User: The target is NADH-quinone oxidoreductase from Bacillota.

Target sequence: MESNQVMKQIKEKYQQVEILDNHLLVPETDIKAVMKELRDAYGYNVLSNETAVDYQEYFEVIYNICRVPEGDMINIKVKIDREKAEIPSVVDIWPSAGWQEREIFDLLGIRFTDHPDMRRILLEDDFEGHPLRRDFKWVGGRD

Starting nanobody: QVQLQESGGGLVQPGGSLRLSCAASGTSFFYFPAGWYRQAPGKERELVASITLSLGTIYAESVEGRFTISRDNVKNTLYLQMNSLKPEDTAMYYCRDAFTRSWGQGTQVTVSS

This is the structural model for those sequences.
């Protein structure tokens, strides 16, 4: 079954999911169930990337998942509220997510619920703030 | 078992350039996020630049446009190219990967007229 047909079947089962160009836009409330189904029912056994973007009014978390040996990929995006800044972790689905989700937490301040070790990974534990946020200001900067 | 060794520091005039190197053994800069940090006398240690897994490269505002972080996966070495150096860049510079989280000896950079 081709990836575009997989996306159609996900949309039929999860009515709030949208197919946009070549990606799934998934509500935060459905993301864990959708991602587990993509792995378990459709064989997407590799998380090749997990990242995030600060669009100022909201955050977007972005996933690329692949099937081996088929080699095809699905791109998944989740818009989340910037104030709450929370999303369920997928580390229990793909263990490789653990380091990338800590990176996103450290630098953007998005908390991944049910992550086994949600701590900073690059910045010191006592560092104030999240430097990839668009409203971040460096304390003690020049001038 | 993991070892990180910083080098390339020194004394340089304002406006000058230096290239810092961090050679690694027992870990890999390809698989783990890594960065350069600095600590000036009497100040807290701060992130200068980082290569992330999925969020690109990050620079402190005070060094953006002047410093460039890079890595050589064959040599397993992390670099910091420092251009247009200023006296406020004077600090002990450290490399670190997320796996080890330990601090090494560092390499001293002094920018002085």
């Amino acid at each position: 079954m081709e990836s575009n047909q997989v996306m159609k079947q996900i949309k039929e089962k999860y009515q709030q999911v949208e197919i946009l160009d070549n990606h799934l836009l998934v509500p935060e409330t459905d993301i864990k169930a959708v991602m587990k189904e993509l792995r378990d029912a459709y064989g997407y056994n590799v998380l090749s990337n997990e990242t995030a973007v600060d669009y100022q009014e909201y955050f977007e978390v972005i996933y690329n998942i692949c099937r081996v040996p088929e080699g095809d990929m699905i791109n998944i995006k989740v818009k989340i509220d910037r104030e709450k800044a929370e999303i369920p972790s997928v580390v229990d689905i793909w263990p490789s997510a653990g380091w990338q989700e800590r990176e996103i937490f450290d630098l953007l301040g998005i908390r991944f619920t049910d992550h086994p070790d949600m701590r900073r990974i690059l910045l010191e534990d006592d560092f104030e703030g999240h430097p990839l946020r668009r409203d971040f200001k460096w304390v003690g900067g020049r001038d | 078992q993991v070892q990180l060794q910083e080098s390339g520091g020194g004394l340089v005039q304002p406006g000058g350039s230096l290239r810092l190197s961090c050679a690694a053994s027992g870990t890999s800069f390809f698989y783990f996020p890594a960065g350069w940090y600095r600590q000036a006398p009497g100040k807290e240690r701060e992130l200068v630049a980082s290569i992330t897994l999925s969020l690109g490269t990050i620079y402190a505002e005070s060094v953006e446009g002047r410093f460039t972080i890079s890595r050589d996966n064959v040599k397993n070495t992390l670099y910091l190219q420092m251009n247009s150096l200023k006296p406020e860049d004077t600090a002990m510079y450290y490399c670190r990967d997320a796996f080890t989280r330990s601090w090494g000896q560092g390499t001293q950079v002094t920018v002085s007229s």

Advisor: Every structure and outcome here is computed rather than measured, and rests on a model's assessment of the predicted interface.

User: Numbering each chain sequentially, what is your verdict on phenylalanine in place of the nanobody's Leu53, in CDR2?

Advisor: Unfavourable; predicted binding goes down. Leu53 rests against the target's Gln100 and Glu103, and its backbone hydrogen-bonds to that glutamate. The variant has no reliable pose, so a poor fit for the larger ring in this setting is only a guess. The starting design remains the parent.

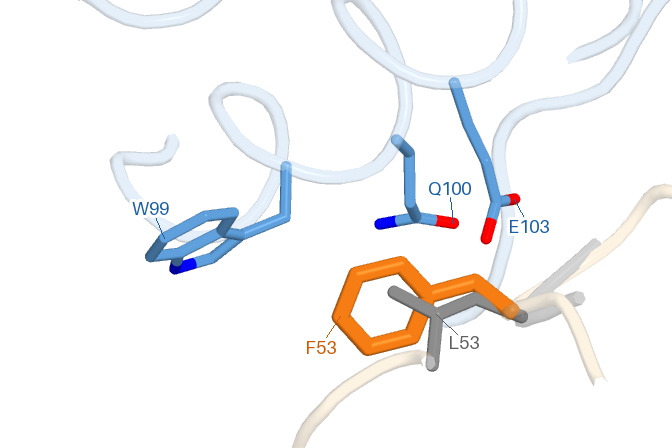
Phenylalanine (orange) in place of Leu53 (gray), with the target's Trp99, Gln100 and Glu103 (blue). Each close-up shows one of several predicted models, with close polar atoms joined by dashes; a bond that most other predictions lack is treated as absent in the text.

User: Is binding worse or better with leucine in place of Ile58 in CDR2, plus alanine for Phe99 and lysine for Arg101 in CDR3?

Advisor: Better, by prediction. Position 58 shifts from the target's Leu107 and Leu132 to Pro131. The CDR3 mutations give up packing against target Trp99, a salt bridge to Asp125 and a hydrogen bond to Arg120's backbone. However, Arg101 also sits near the target's Arg102 and Arg119, whereas Lys101 makes no lasting contact, so repulsion may ease. No mutation can be credited alone, and all three carry forward.

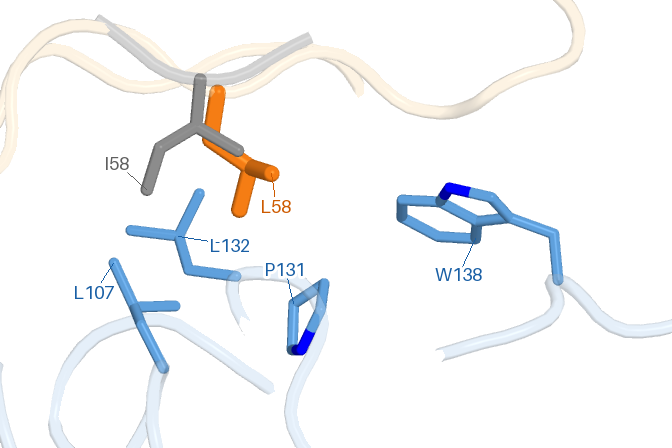
Leucine in place of Ile58, with the target's Leu107, Pro131 and Leu132.

User: Can a variant with glutamate in place of Leu53, isoleucine for Leu55 and proline for Ala99 out-bind the parent?

Advisor: No, it is predicted to fall far short. The parent's Leu53 lies against target Glu103, while Leu55 reaches the hydrophobic Ile104, Leu107 and Leu132; Ala99 has no stable partner. Charge repulsion or altered branching could hurt CDR2, but the variant cannot be placed with confidence.

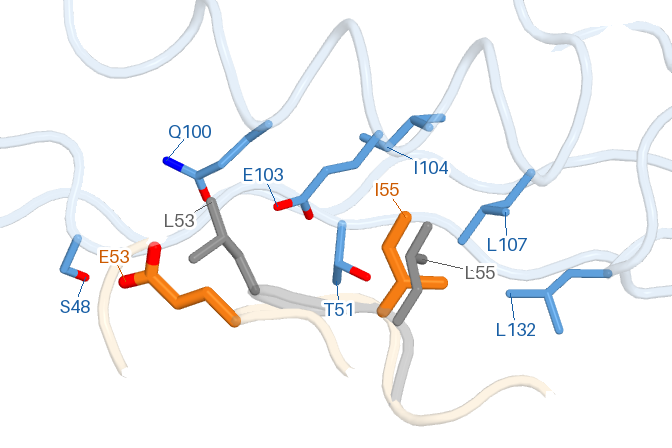
Isoleucine in place of Leu55 and glutamate in place of Leu53, with the target's Glu103, Ile104 and Leu107.

User: How would you judge threonine in place of Ser54, in CDR2?

Advisor: Favourable; modelled binding goes up. Threonine keeps serine's hydrogen bond to the backbone of target Glu50, and its own backbone still bonds to Thr51 and Glu103. It trades a side-chain bond to Glu103 for one to Asn49 and adds packing against Glu50. The extra methyl probably fills space and orients the hydroxyl. This variant becomes the parent.

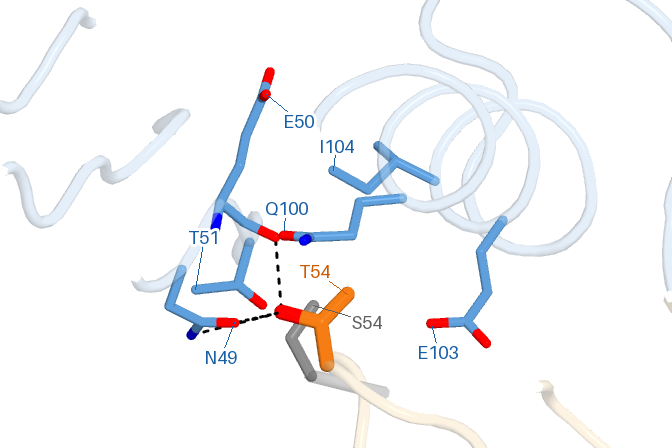
Threonine in place of Ser54, with the target's Asn49, Glu50 and Thr51.

User: Is binding worse or better with leucine in place of Thr52, serine for Thr54 and isoleucine for Leu58?

Advisor: Far worse in the prediction, with no dependable pose. In the parent, Thr52 touches target Glu103, Thr54 bonds to Asn49, and Leu58 meets Pro131 and Leu132. Serine undoes a known predicted gain, and leucine may crowd position 52, but their shares cannot be separated.

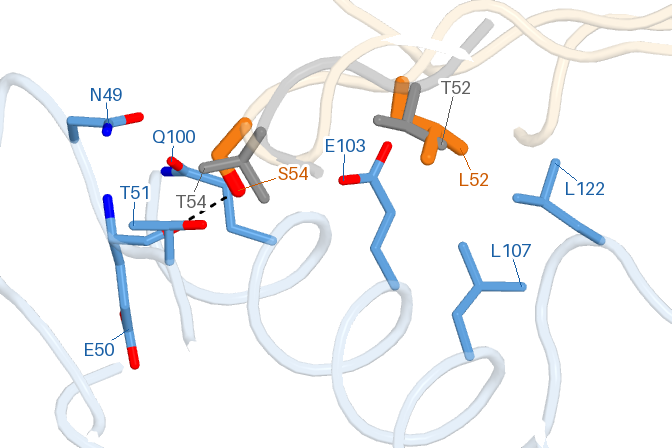
Serine in place of Thr54 and leucine in place of Thr52, with the target's Asn49, Glu50 and Glu103.

User: Can phenylalanine in place of Leu53 out-bind the current parent?

Advisor: No, its computed binding falls far short. Leu53 now leans on target Trp99 and retains its backbone bond to Glu103. The variant again lacks a trustworthy pose, suggesting that this parent also accommodates the ring poorly.

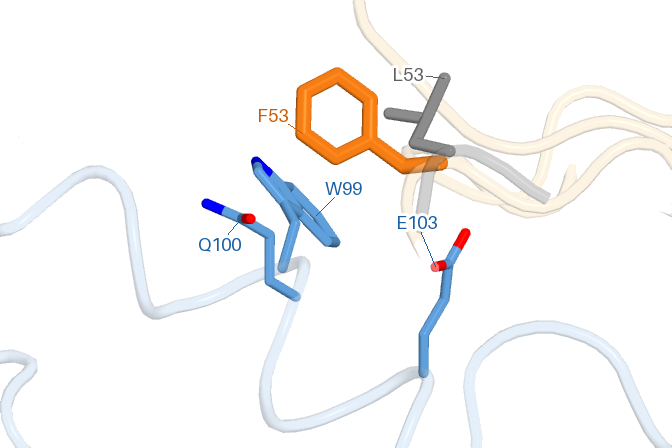
Phenylalanine in place of Leu53, with the target's Trp99, Gln100 and Glu103.

User: What verdict would you give tyrosine in place of Pro33, in CDR1?

Advisor: Unfavourable; predicted binding drops sharply. Compact Pro33 nestles against the target's Ile121 and Leu122. Tyrosine may lack room among its present neighbours, though the variant's placement is too uncertain to show this. The parent keeps proline.

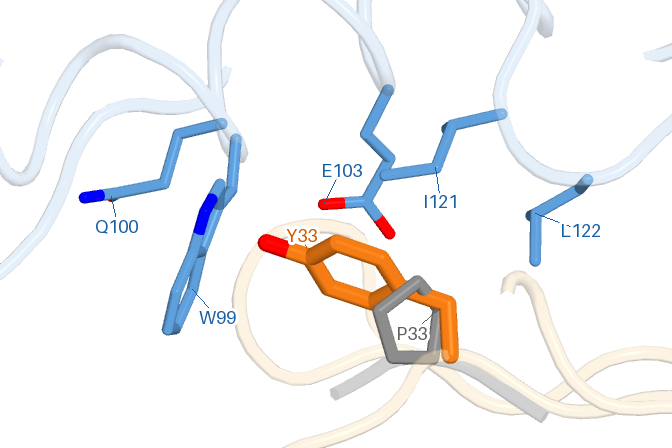
Tyrosine in place of Pro33, with the target's Trp99, Ile121 and Leu122.

User: Is binding worse or better with glycine in place of Ser50, valine for Thr52 and serine for Leu53, all in CDR2?

Advisor: Worse, as modelled. Val52 adds contact with target Leu107, and Ser53 exchanges packing against Trp99 for a side-chain hydrogen bond to Glu103. Gly50 only grazes target Leu122, where serine sits snugly. The nanobody's Pro33 also loses Leu122, and Thr54 loses its bond to Asn49. These losses plausibly outweigh the gains.

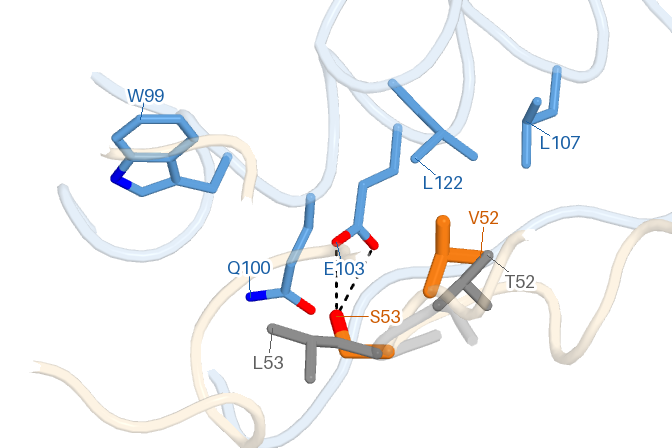
Serine in place of Leu53 and valine in place of Thr52, with the target's Trp99, Glu103 and Leu107.

User: Can a variant with tryptophan in place of Phe32, methionine for Leu58 and phenylalanine for Tyr59 out-bind the parent?

Advisor: No, it is expected to bind far more weakly. Phe32 in CDR1 and Tyr59 in CDR2 merely brush the target's Trp99 and Trp138, respectively, while Leu58 sits against Pro131 and Leu132. No convincing pose emerges, so the contacts do not identify the cause.

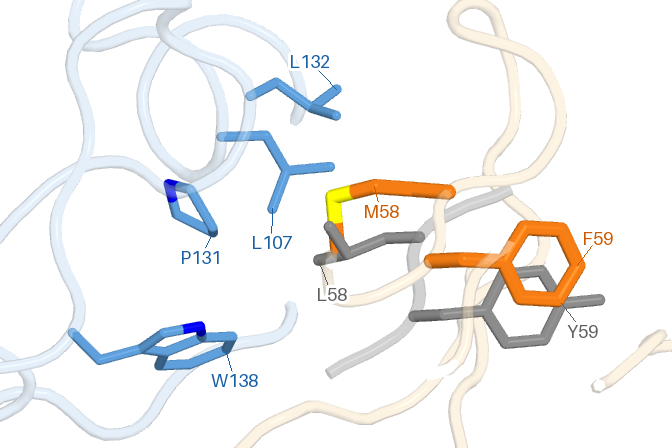
Methionine in place of Leu58 and phenylalanine in place of Tyr59, with the target's Pro131, Leu132 and Trp138.

User: What is your verdict on glycine in place of Thr52?

Advisor: Strongly favourable; predicted binding rises a great deal. Position 52 nearly loses touch with target Glu103, and the nanobody's Leu53 leaves Trp99, but the backbone of Leu55 gains a hydrogen bond to Glu103. Having no side chain, glycine may free space and let CDR2 settle around the carboxylate. This variant is the new parent.

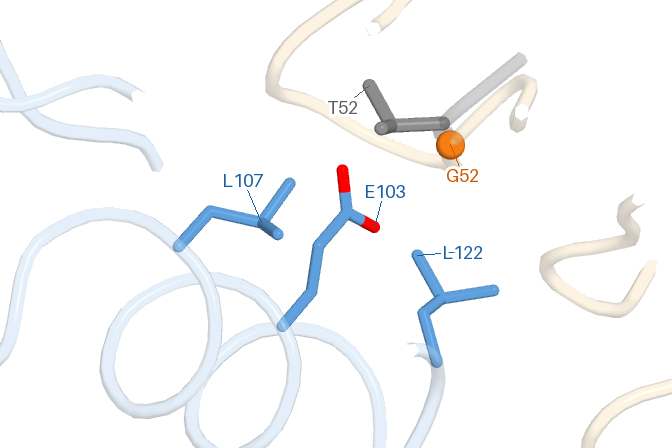
Glycine in place of Thr52, with the target's Glu103, Leu107 and Leu122.

User: Is binding worse or better with phenylalanine in place of Ala34, asparagine for Gly52 and lysine for Leu55?

Advisor: Far worse by prediction, and no pose is reliable. Lysine would bring a charge to the hydrophobic patch that Leu55 occupies, formed by the target's Ile104, Leu107, Leu108 and Leu132. Asparagine restores bulk at 52, and phenylalanine enlarges a CDR1 residue that just skims target Leu122. Any of these could contribute.

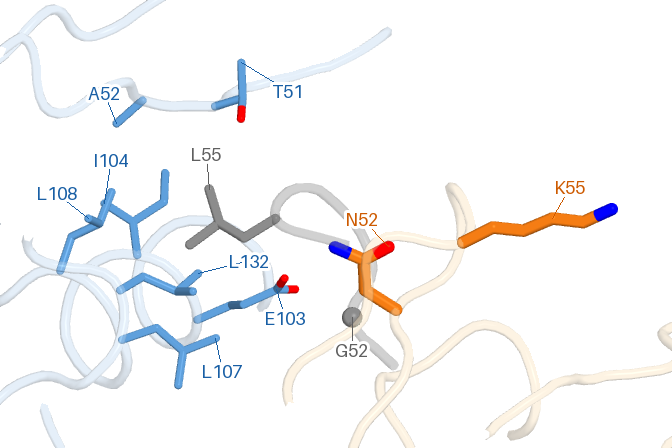
Lysine in place of Leu55 and asparagine in place of Gly52, overlaid on the parent's pose, with the target's Glu103, Ile104 and Leu107.

User: Can a variant with alanine in place of Gly52, valine for Leu55 and glutamate for Tyr59 out-bind the parent?

Advisor: No, modelled binding falls far short. Alanine could restrict the loop beside target Glu103, shorter valine may underfill the hydrophobic patch, and glutamate adds charge near Trp138. Without a credible pose, these remain inferences.

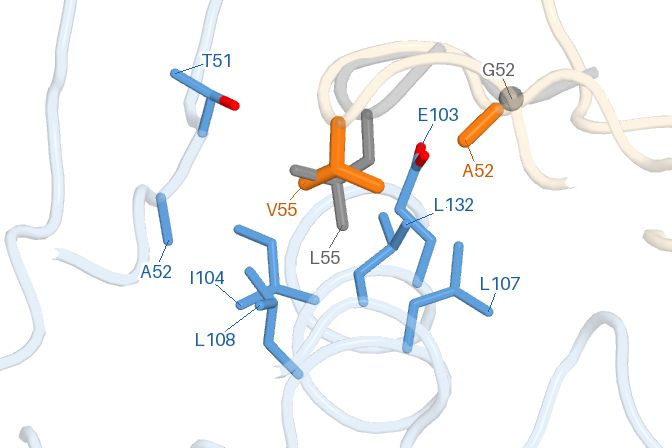
Valine in place of Leu55 and alanine in place of Gly52, with the target's Glu103, Leu107 and Leu108.

User: How would you judge leucine in place of Gly52, isoleucine for Leu58 and serine for Ala98?

Advisor: Very unfavourable; computed binding drops steeply. Leu52 presses against the target's Glu103, Leu107 and Leu122, Ile58 keeps Pro131 and Leu132, and Ser98 in CDR3 adds a hydrogen bond to Ile121's backbone. These contacts do not explain the drop, although it fits a preference for glycine at 52.

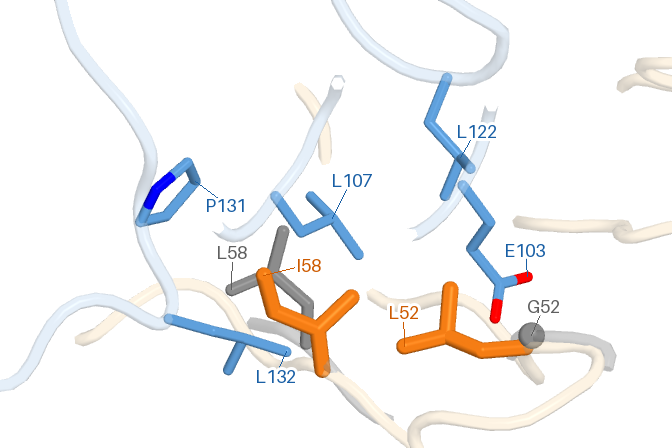
Isoleucine in place of Leu58 and leucine in place of Gly52, with the target's Glu103, Leu122 and Pro131.

User: Is binding worse or better with tyrosine in place of Pro33, phenylalanine for Leu53 and methionine for Ala99?

Advisor: Better, in the prediction. Tyr33 keeps proline's contacts with the target's Ile121 and Leu122, reaches Trp99 and hydrogen-bonds to Glu103. Phe53 preserves leucine's packing against Gln100 and backbone bond to Glu103. Met99, unlike alanine, reaches the target's Trp99 and Ile121. The nanobody's Arg96 also takes over from Tyr37 in bonding to the backbone of target Leu122.

Tyr33 and Phe53 each lower predicted binding alone in parents carrying Thr52. Gly52 may make room for them, or the three mutations may support one another; no variant separates these possibilities. All three carry forward.

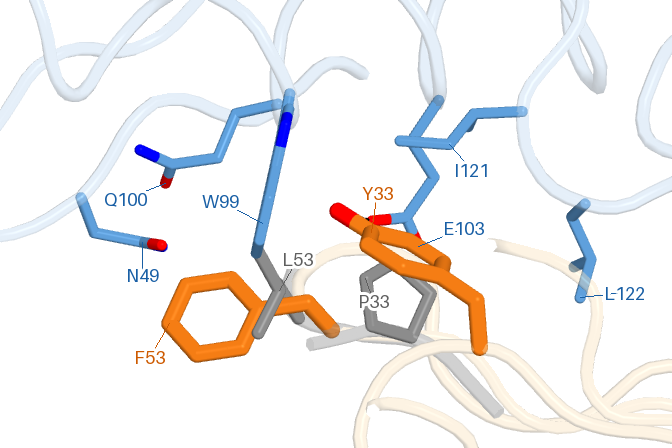
Tyrosine in place of Pro33 and phenylalanine in place of Leu53, with the target's Trp99, Gln100, Glu103 and Ile121.

User: Can tyrosine in place of Phe29, in CDR1, out-bind the parent?

Advisor: No, predicted binding roughly ties. Neither ring holds a contact with the target, so the added hydroxyl apparently has nothing to engage. The parent keeps Phe29.

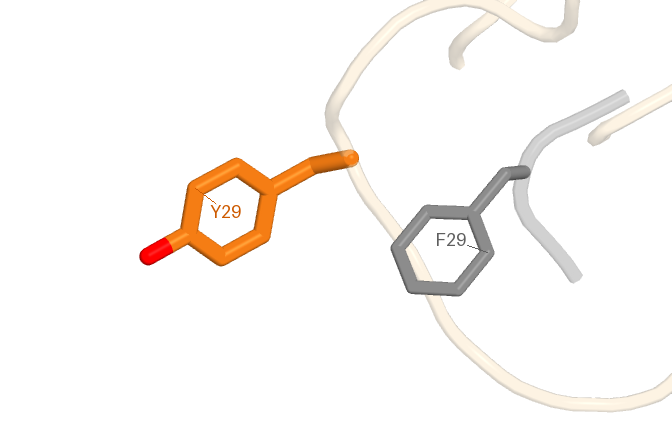
Tyrosine in place of Phe29, with the parent overlaid on the variant's pose and no target residue near enough to draw.

User: Which design is best overall?

Advisor: It carries Tyr33, Gly52, Phe53, Thr54, Leu58, Met99 and Lys101. Its interface is modelled confidently, and its predicted binding is far better than the starting nanobody's.

Its sequence: QVQLQESGGGLVQPGGSLRLSCAASGTSFFYFYAGWYRQAPGKERELVASIGFTLGTLYAESVEGRFTISRDNVKNTLYLQMNSLKPEDTAMYYCRDAMTKSWGQGTQVTVSS

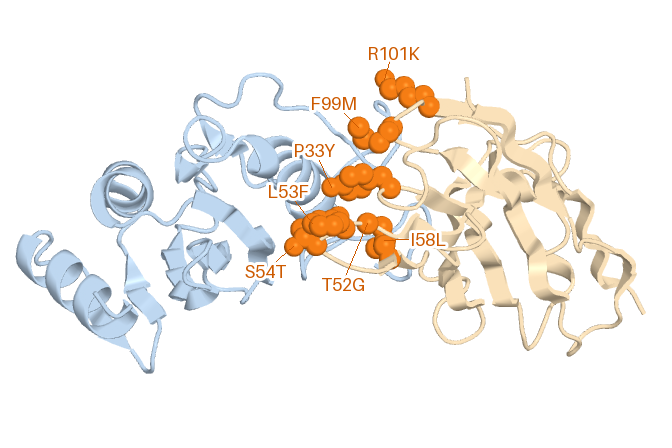
The whole complex, with the target pale blue, the nanobody pale orange and side chains that differ from the start as orange spheres.

User: What does this target want from a binder?

Advisor: The predictions favour a CDR2 whose backbone hydrogen-bonds to target Glu103. The clearest evidence, from single mutations, supports glycine at 52 and threonine at 54, whose hydroxyl meets the target's strand at Asn49 to Thr51. Leucine at 55 fills the hydrophobic patch around target Leu107, and leucine at 58 covers Pro131 and Leu132.

With Gly52 present, aromatic residues at 33 and 53 and methionine at 99 are favoured as a group, engaging the target's Trp99, Gln100, Ile121 and Leu122. The nanobody's Ser50 also rests on Leu122, while its Arg45, Glu61 and Lys101 form salt bridges with the target's Glu124, Arg142 and Asp125, respectively.

The predictions discourage a side chain at 52, and adding either ring at 33 or 53 alone while Thr52 remains. They also lean against charge at 53 or 55 and beta-branched residues at 55, though that evidence comes only from combined mutations.